Designing an antibody Fv against a Psychrobacter transposase

Target, a Psychrobacter transposase or one domain of it: MTKKVRTYSDEFKAEAVKKIADNNGNISATAKQLGIAMQTLSNWQNKANQGKLVGTKQYDPELMSALEEVKRLKRQLKVAEEEREILNEEG

Starting Fv, with each chain numbered sequentially: VH: EVKLQESGAELVKPGASVKLSCKASGYTFTYFLMDWVKQRPGQGLEWIGNIFPLILYTNYNEKFKNKATLTVDTSSSTAYMQLSSLTSDDSAVYYCARVGSGDGNHPYGVLAFWGQGTSVTVSS VL: DIVMTQSQKFMSTSVGDRVSITCKASQNVDEYLSWYQQKPGKSPKPLIYWASKRFTGVPDRFTGSRSGTDFTLTISNVQSEDLADYFCEQNLQSPRTFGAGTKLELK

Predicted starting complex, target first:
């Protein structure tokens, strides 16, 4: 049994955060108007505050690219360490 | 502790402009809406507008959109309201107020934290 | 704009009494109504949010209730420090709007 996953465009999320301000900061009422869970809308605002929500002025694509590169380099290091262990084994 | 420190009382002439300040401390300034509210003597409160410093986004009560201009200086955690073309009807106490954080008993949308108010008197 | 009407401008009471202050919204505001207390020379102090929930530090003698668009702030066992102006406010719809206030006085 496959669980349905809701996906929302980056533009929708950015506009939803602006709508909170339009509605007096009332996240509960805004979530009801948009037909989404209040926790989902709250999470989007938190991401905007951290510069992680695409389409907001606080979004920092250079920061996000650097974080992805760090993740990639960490994976590569782990693989290289495992390959080094294999080569050191006799057998 | 959240603290909103407003600028001092103003005595101004009709037709002039005044810029009021609200210095915030005790929280991350850009994360929360800042609202401005007017109170004339012996009367209730009127909402002027809000500003979301994070995205530099403002909303105004239609009644005040040609009267008030809301800005922020994020480097000093200070919100400003400029009132233009002052008349005696603009004589009031003006409050800045921050919405709640959504933690505990302070839900988003509710004006949980208030400055002490700035008195503006427009002499005719 | 949603009009918030507090029909009683003044209410007289005595220490120890129970008093009810009313506020009527001109249209549905769901539960998004707050009550504030204001003493002379002071800024408003929030008391109640979401029609019936108390802010931290507010004594339990303050209670809020709702029937449709009619909202009531009830103060049981009134104390002398409760003598103040009381305002309601809705935040469902922009602009935020406030009642004109009810001043609670001693007899």
């Amino acid at each position: 049994m496959t669980k349905k996953v809701r996906t929302y465009s980056d533009e929708f999320k950015a506009e939803a955060v602006k709508k909170i301000a339009d509605n007096n900061g009332n996240i509960s009422a805004t979530a009801k108007q948009l037909g989404i869970a209040m926790q989902t809308l709250s999470n989007w605002q938190n991401k905007a505050n951290q510069g992680k929500l695409v389409g907001t002025k606080q979004y920092d694509p250079e920061l996000m690219s650097a974080l992805e590169e760090v993740k990639r380099l960490k994976r590569q290091l782990k693989v290289a360490e495992e390959e080094r262990e294999i080569l050191n084994e006799e057998g | 502790e959240v603290k909103l420190q407003e600028s001092g009382a103003e005595l101004v002439k009709p037709g002039a402009s005044v810029k009021l300040s609200c210095k915030a401390s005790g929280y991350t300034f850009t994360y929360f809406l800042m609202d401005w509210v007017k109170q004339r003597p012996g009367q209730g409160l009127e909402w002027i507008g809000n500003i979301f410093p994070l995205i530099l986004y403002t909303n105004y009560n239609e009644k005040f959109k040609n009267k008030a201009t809301l800005t922020v200086d994020t480097s000093s955690s200070t919100a400003y309201m400029q009132l233009s073309s002052l008349t005696s009807d603009d004589s009031a106490v003006y409050y800045c107020a921050r919405v709640g954080s959504g933690d505990g008993n302070h839900p988003y949308g509710v004006l949980a934290f208030w400055g002490q108010g700035t008195s503006v008197t427009v002499s005719s | 704009d949603i009009v918030m009407t507090q029909s009683q401008k003044f209410m007289s009471t005595s220490v120890g009494d129970r008093v009810s202050i009313t506020c009527k919204a001109s249209q549905n505001v769901d539960e998004y109504l707050s009550w504030y207390q204001q003493k002379p020379g002071k800024s408003p102090k929030p008391l109640i949010y979401w029609a019936s929930k108390r802010f931290t530090g507010v004594p339990d003698r303050f209670t809020g209730s709702r029937s449709g668009t009619d909202f009531t702030l009830t103060i049981s066992n009134v104390q002398s420090e409760d003598l103040a102006d009381y305002f309601c406010e809705q935040n469902l719809q922009s602009p935020r709007t406030f009642g004109a206030g009810t001043k609670l006085e001693l007899k």

All structures here were predicted, and every statement about binding rests on computed assessments of their interfaces rather than on measurement.

The first candidate carried light Y32V/S94H, and the starting template was by far the better predicted binder of the two. Light Y32 in CDR-L1 had rested against target N26, S28 and A29 and hydrogen-bonded to S28, while light S94 only grazed the target. The candidate could not be placed reliably, perhaps because valine lacks tyrosine's reach and hydroxyl.

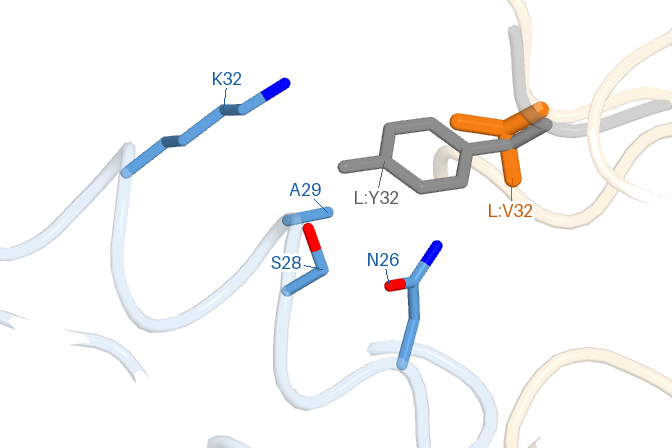
Light Y32V overlaid on the template's pose near target N26, S28 and A29, with the old side chain gray, the new one orange and target residues blue. Dashes in these pictures mark polar contacts in a single prediction; the description keeps to bonds found in a majority of the models.

In the modelled complex, light L92H/S94E bound far less favorably than the template. Both CDR-L3 positions had lightly touched the target around N24, and no dependable pose emerged. A glutamate near target D22 may have been repelled, though neither mutation was tested alone.

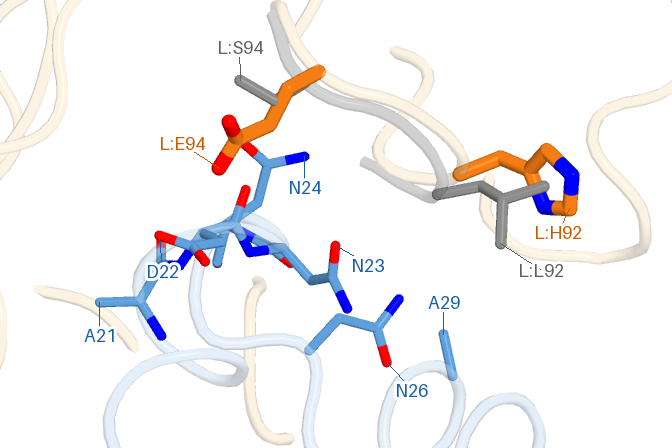
Light L92H/S94E overlaid on the template's pose near target D22, N24 and N26.

Following light Y32F/S94T, predicted binding was weaker, and the pose was uncertain. Phenylalanine kept the ring but not the hydroxyl that had bonded to target S28. This suggested that the bond mattered, although S94T could also have contributed.

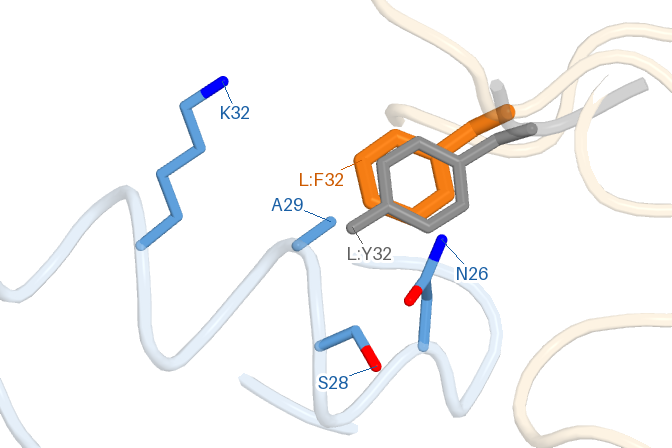
Light Y32F beside target N26, S28 and A29.

Heavy Y31N/L33I likely made the Fv a tighter binder, and it became the template. In CDR-H1, heavy N31 lay against target N49 as the tyrosine had, while heavy I33 kept the contact with target A21 and also reached I20. The branched side chain may have fitted this nonpolar patch better, but the gain belonged to the pair.

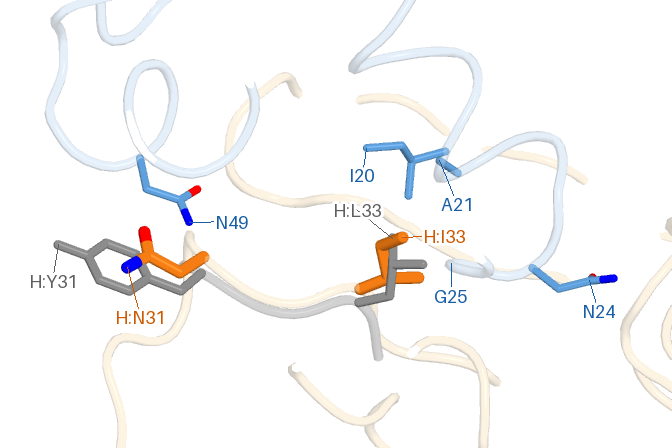
Heavy Y31N/L33I near target I20, A21 and N49.

Between the template and heavy N50D/I55Y/G109D with light E31Y, the predictions strongly preferred the template. Heavy N50 had hydrogen-bonded to the backbone of target A21, heavy I55 had leaned on target K18, and heavy G109 had bonded backbone to backbone with target G25. Light E31 had no stable contact. The candidate found no clear placement, plausibly because aspartates suit poorly a surface of backbone carbonyls.

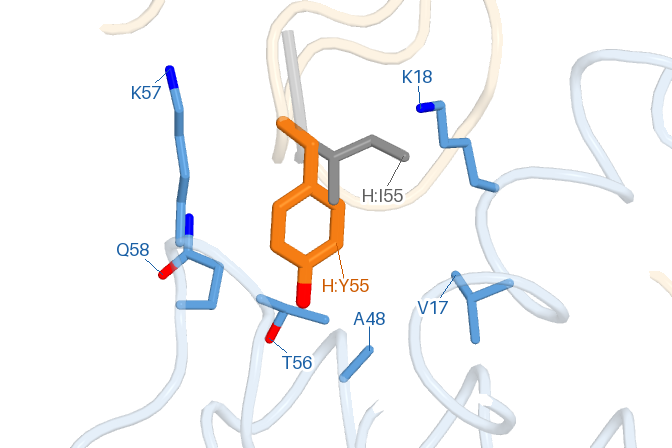
Heavy I55Y overlaid on the template's pose near target V17, K18 and Q58.

With heavy G109H and light F55L, the modelled Fv bound much less favorably and had no trustworthy pose. Light F55 had made no consistent contact, so suspicion fell on heavy G109 in CDR-H3. A side chain there probably hindered the close backbone approach to target G25.

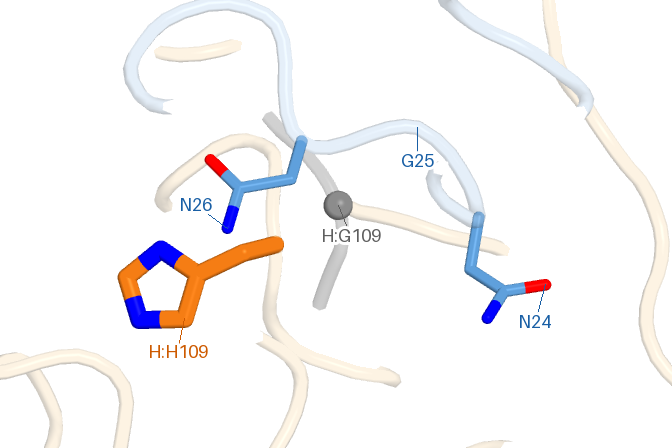
Heavy G109H beside target N24, G25 and N26.

After heavy Y108H and light L92I, the Fv was predicted to bind more strongly, and both mutations were carried forward. Heavy H108 stayed against target I27 but lost a hydrogen bond the tyrosine had made to target S42. Light I92 brushed target N24, N26 and A29 as leucine had, and now Q33 too. These contacts did not readily explain the gain.

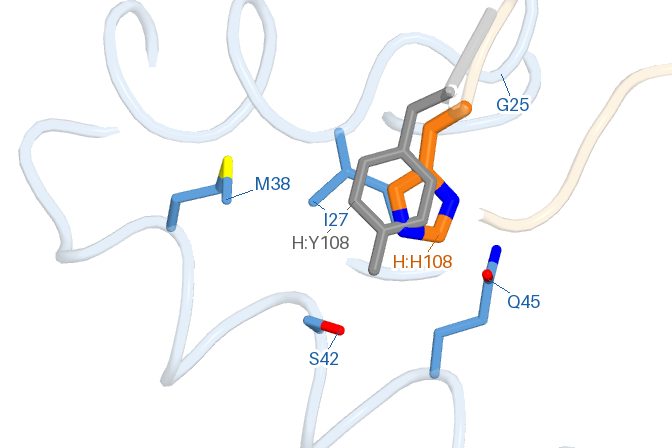
Heavy Y108H near target I27, M38 and S42.

Heavy N50F with light R96N likely made a far looser binder, whose position was unresolved. Heavy N50 and light R96 had hydrogen-bonded to the backbones of target A21 and N24, respectively. Phenylalanine cannot make such a side-chain bond, and asparagine was probably too short to replace arginine.

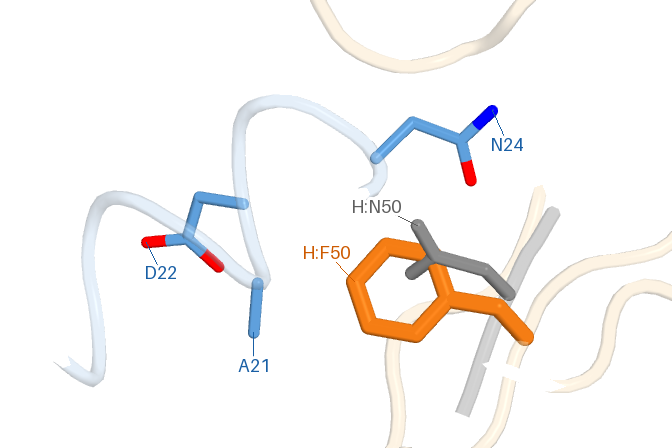
Heavy N50F beside target A21, D22 and N24.

Set against heavy L56W/V99N with light Y32I/Q93N, the template was much the better predicted binder. Heavy L56 had skimmed target K57, heavy V99 had skimmed N24 and G25, and light Q93 had bonded to target N24 through its backbone. The candidate lacked a credible pose. Losing light Y32 again was one possible cause among several.

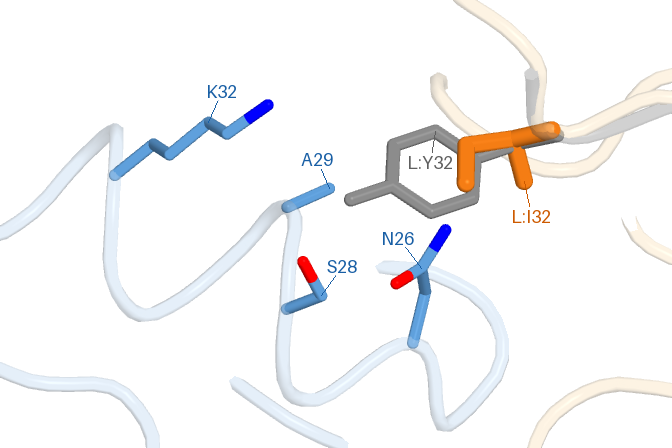
Light Y32I overlaid on the template's pose near target N26, S28 and A29.

In the models, heavy N31Y/I33K bound far less favorably than the template and could not be positioned with confidence. Tyrosine at heavy 31 had been tolerated beside target N49 in the starting design. The likelier cause was therefore the lysine, which put a charge where isoleucine had covered nonpolar target A21.

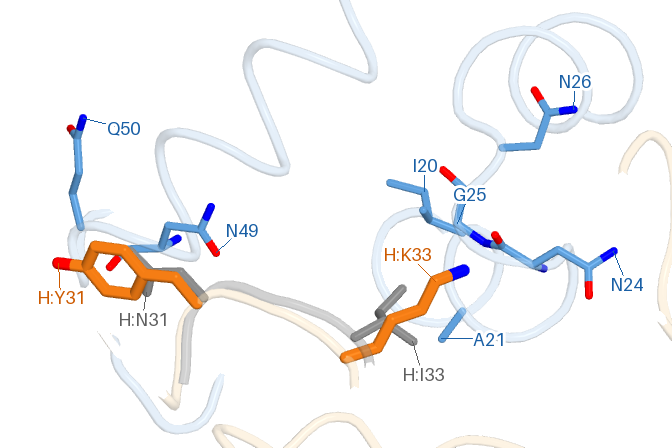
Heavy N31Y/I33K overlaid on the template's pose near target I20, A21 and N49.

Following heavy N59F and light Y32N, predicted binding was much weaker. Heavy F59 lay against target D22 but gave up the hydrogen bond to the A21 backbone. Light N32 bonded to target N26, yet lost the ring's broad contact and the bond to S28. The new contacts apparently did not compensate.

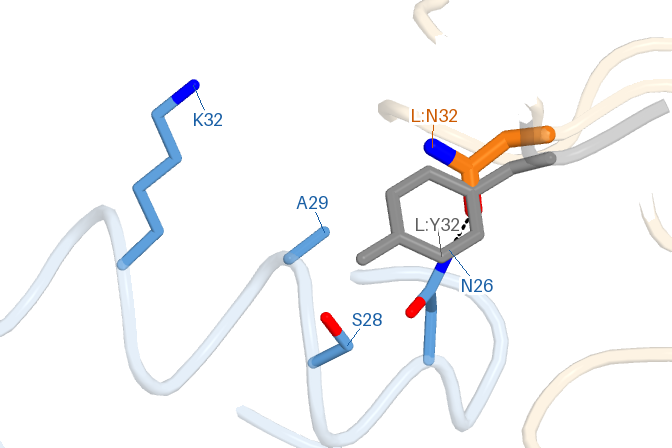
Light Y32N beside target N26, S28 and A29.

Heavy N31Q/H108Y likely loosened binding. Heavy Q31 still met target N49, heavy Y108 still met target I27, and heavy I55 gained a contact with target T56. The contacts offered no clear reason for the decline, though it was consistent with a preference for histidine at heavy 108.

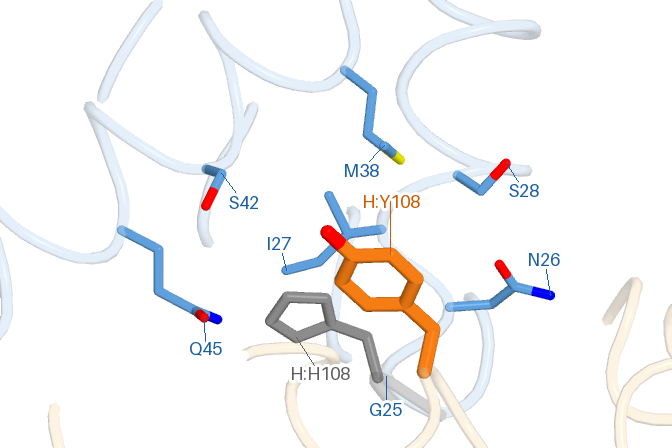
Heavy H108Y near target I27, M38 and S42.

Of the template and heavy I55L/G102L/H106S with light K53N, the better predicted binder was the candidate, which became the new template. Heavy L55 stayed against target K18, and heavy L102 reached target I27 where glycine had made no lasting contact. Heavy H108 added contacts with target N26 and S28 and a hydrogen bond to the I27 backbone, while light Y32 lost touch with target A29. Positions heavy 106 and light 53 had no stable contacts before or after. Fuller coverage of I27 plausibly helped, but no mutation was isolated.

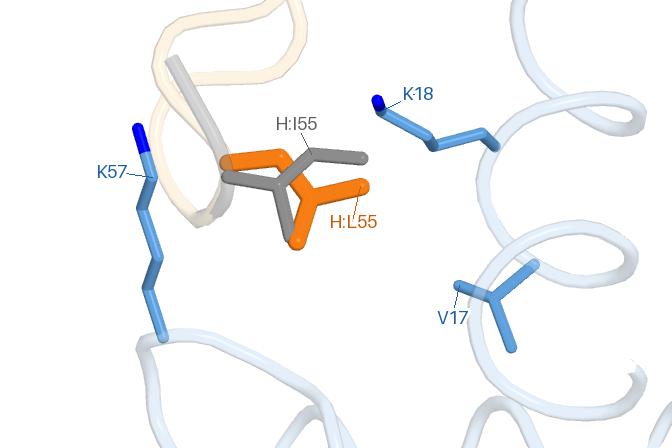
Heavy I55L near target V17, K18 and K57.

Heavy I33V with light I92V bound far less favorably in the modelled complex. Heavy V33 still touched target A21, and light V92 remained a glancing contact. Heavy N31 gained a hydrogen bond to target N49 and light Y32 regained A29, but heavy L102 left target I27. The shorter side chains may have shifted the fit, though the contacts only partly explained so large a drop.

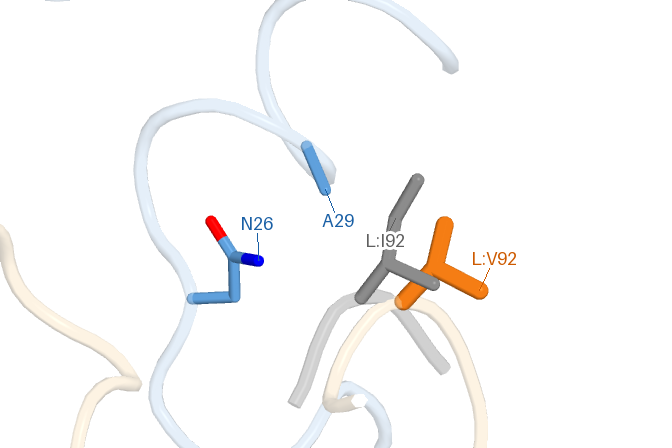
Light I92V beside target N26 and A29.

After heavy Y57W and light R96D, the Fv was expected to bind much more weakly, and no reliable pose was found. Heavy Y57 had spanned target K18, A21 and D22 and hydrogen-bonded to D22. Tryptophan removed that hydroxyl, while aspartate replaced the arginine that had bonded to the target N24 backbone with a short, oppositely charged group. Either could have been responsible.

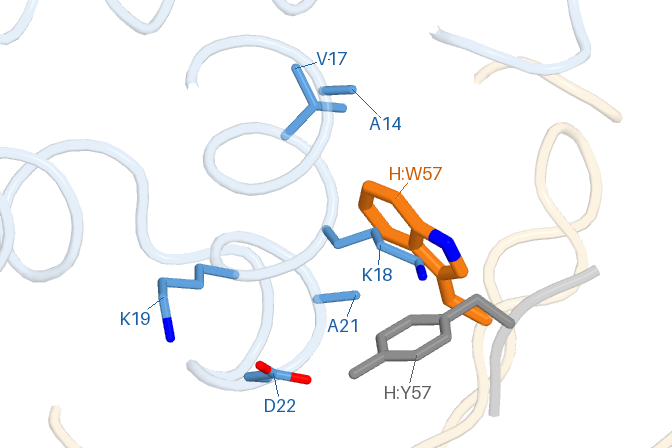
Heavy Y57W overlaid on the template's pose near target K18, A21 and D22.

The best design combined heavy Y31N/L33I/I55L/G102L/H106S/Y108H with light K53N/L92I. Its predicted binding was far better than that of the start, with moderate confidence in the interface.

Final sequence: VH: EVKLQESGAELVKPGASVKLSCKASGYTFTNFIMDWVKQRPGQGLEWIGNIFPLLLYTNYNEKFKNKATLTVDTSSSTAYMQLSSLTSDDSAVYYCARVGSLDGNSPHGVLAFWGQGTSVTVSS VL: DIVMTQSQKFMSTSVGDRVSITCKASQNVDEYLSWYQQKPGKSPKPLIYWASNRFTGVPDRFTGSRSGTDFTLTISNVQSEDLADYFCEQNIQSPRTFGAGTKLELK

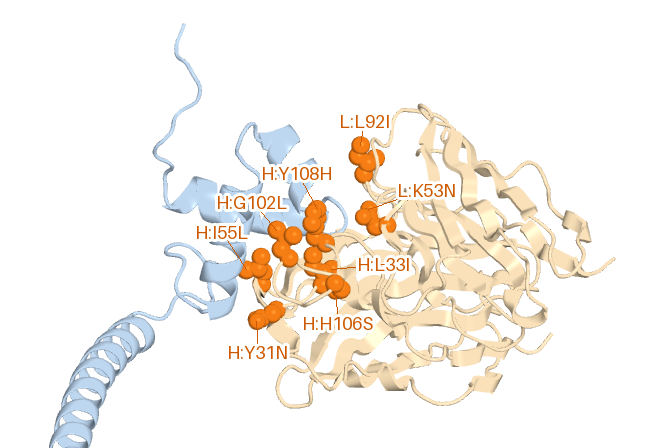
The final complex, with the target pale blue, the Fv pale orange and side chains that differ from the start as orange spheres.

Overall, the predictions favored a binder that held the target's N23–N26 loop and its flanking helices through hydrogen bonds, many to backbone. These came from heavy N50 and N59 to target A21, heavy G109 to G25, and light N91, Q93 and R96 to N24. Tyrosines suited heavy 57 and light 32, supplying both a ring and a bond to target D22 and S28, respectively. In the final model, light D30 also formed a salt bridge with target K32.

Around this polar core, the models preferred heavy I33 and F52 over target A21, heavy L54 and L55 toward target N49 and K18, and heavy L102 and H108 around target I27. They disfavored candidates that replaced light Y32 or R96, gave heavy 109 a side chain, charged heavy 33, put phenylalanine at heavy 50 or 59, or shortened heavy 33 and light 92 together. Since mutations always came in groups, these single-position preferences remained inferences.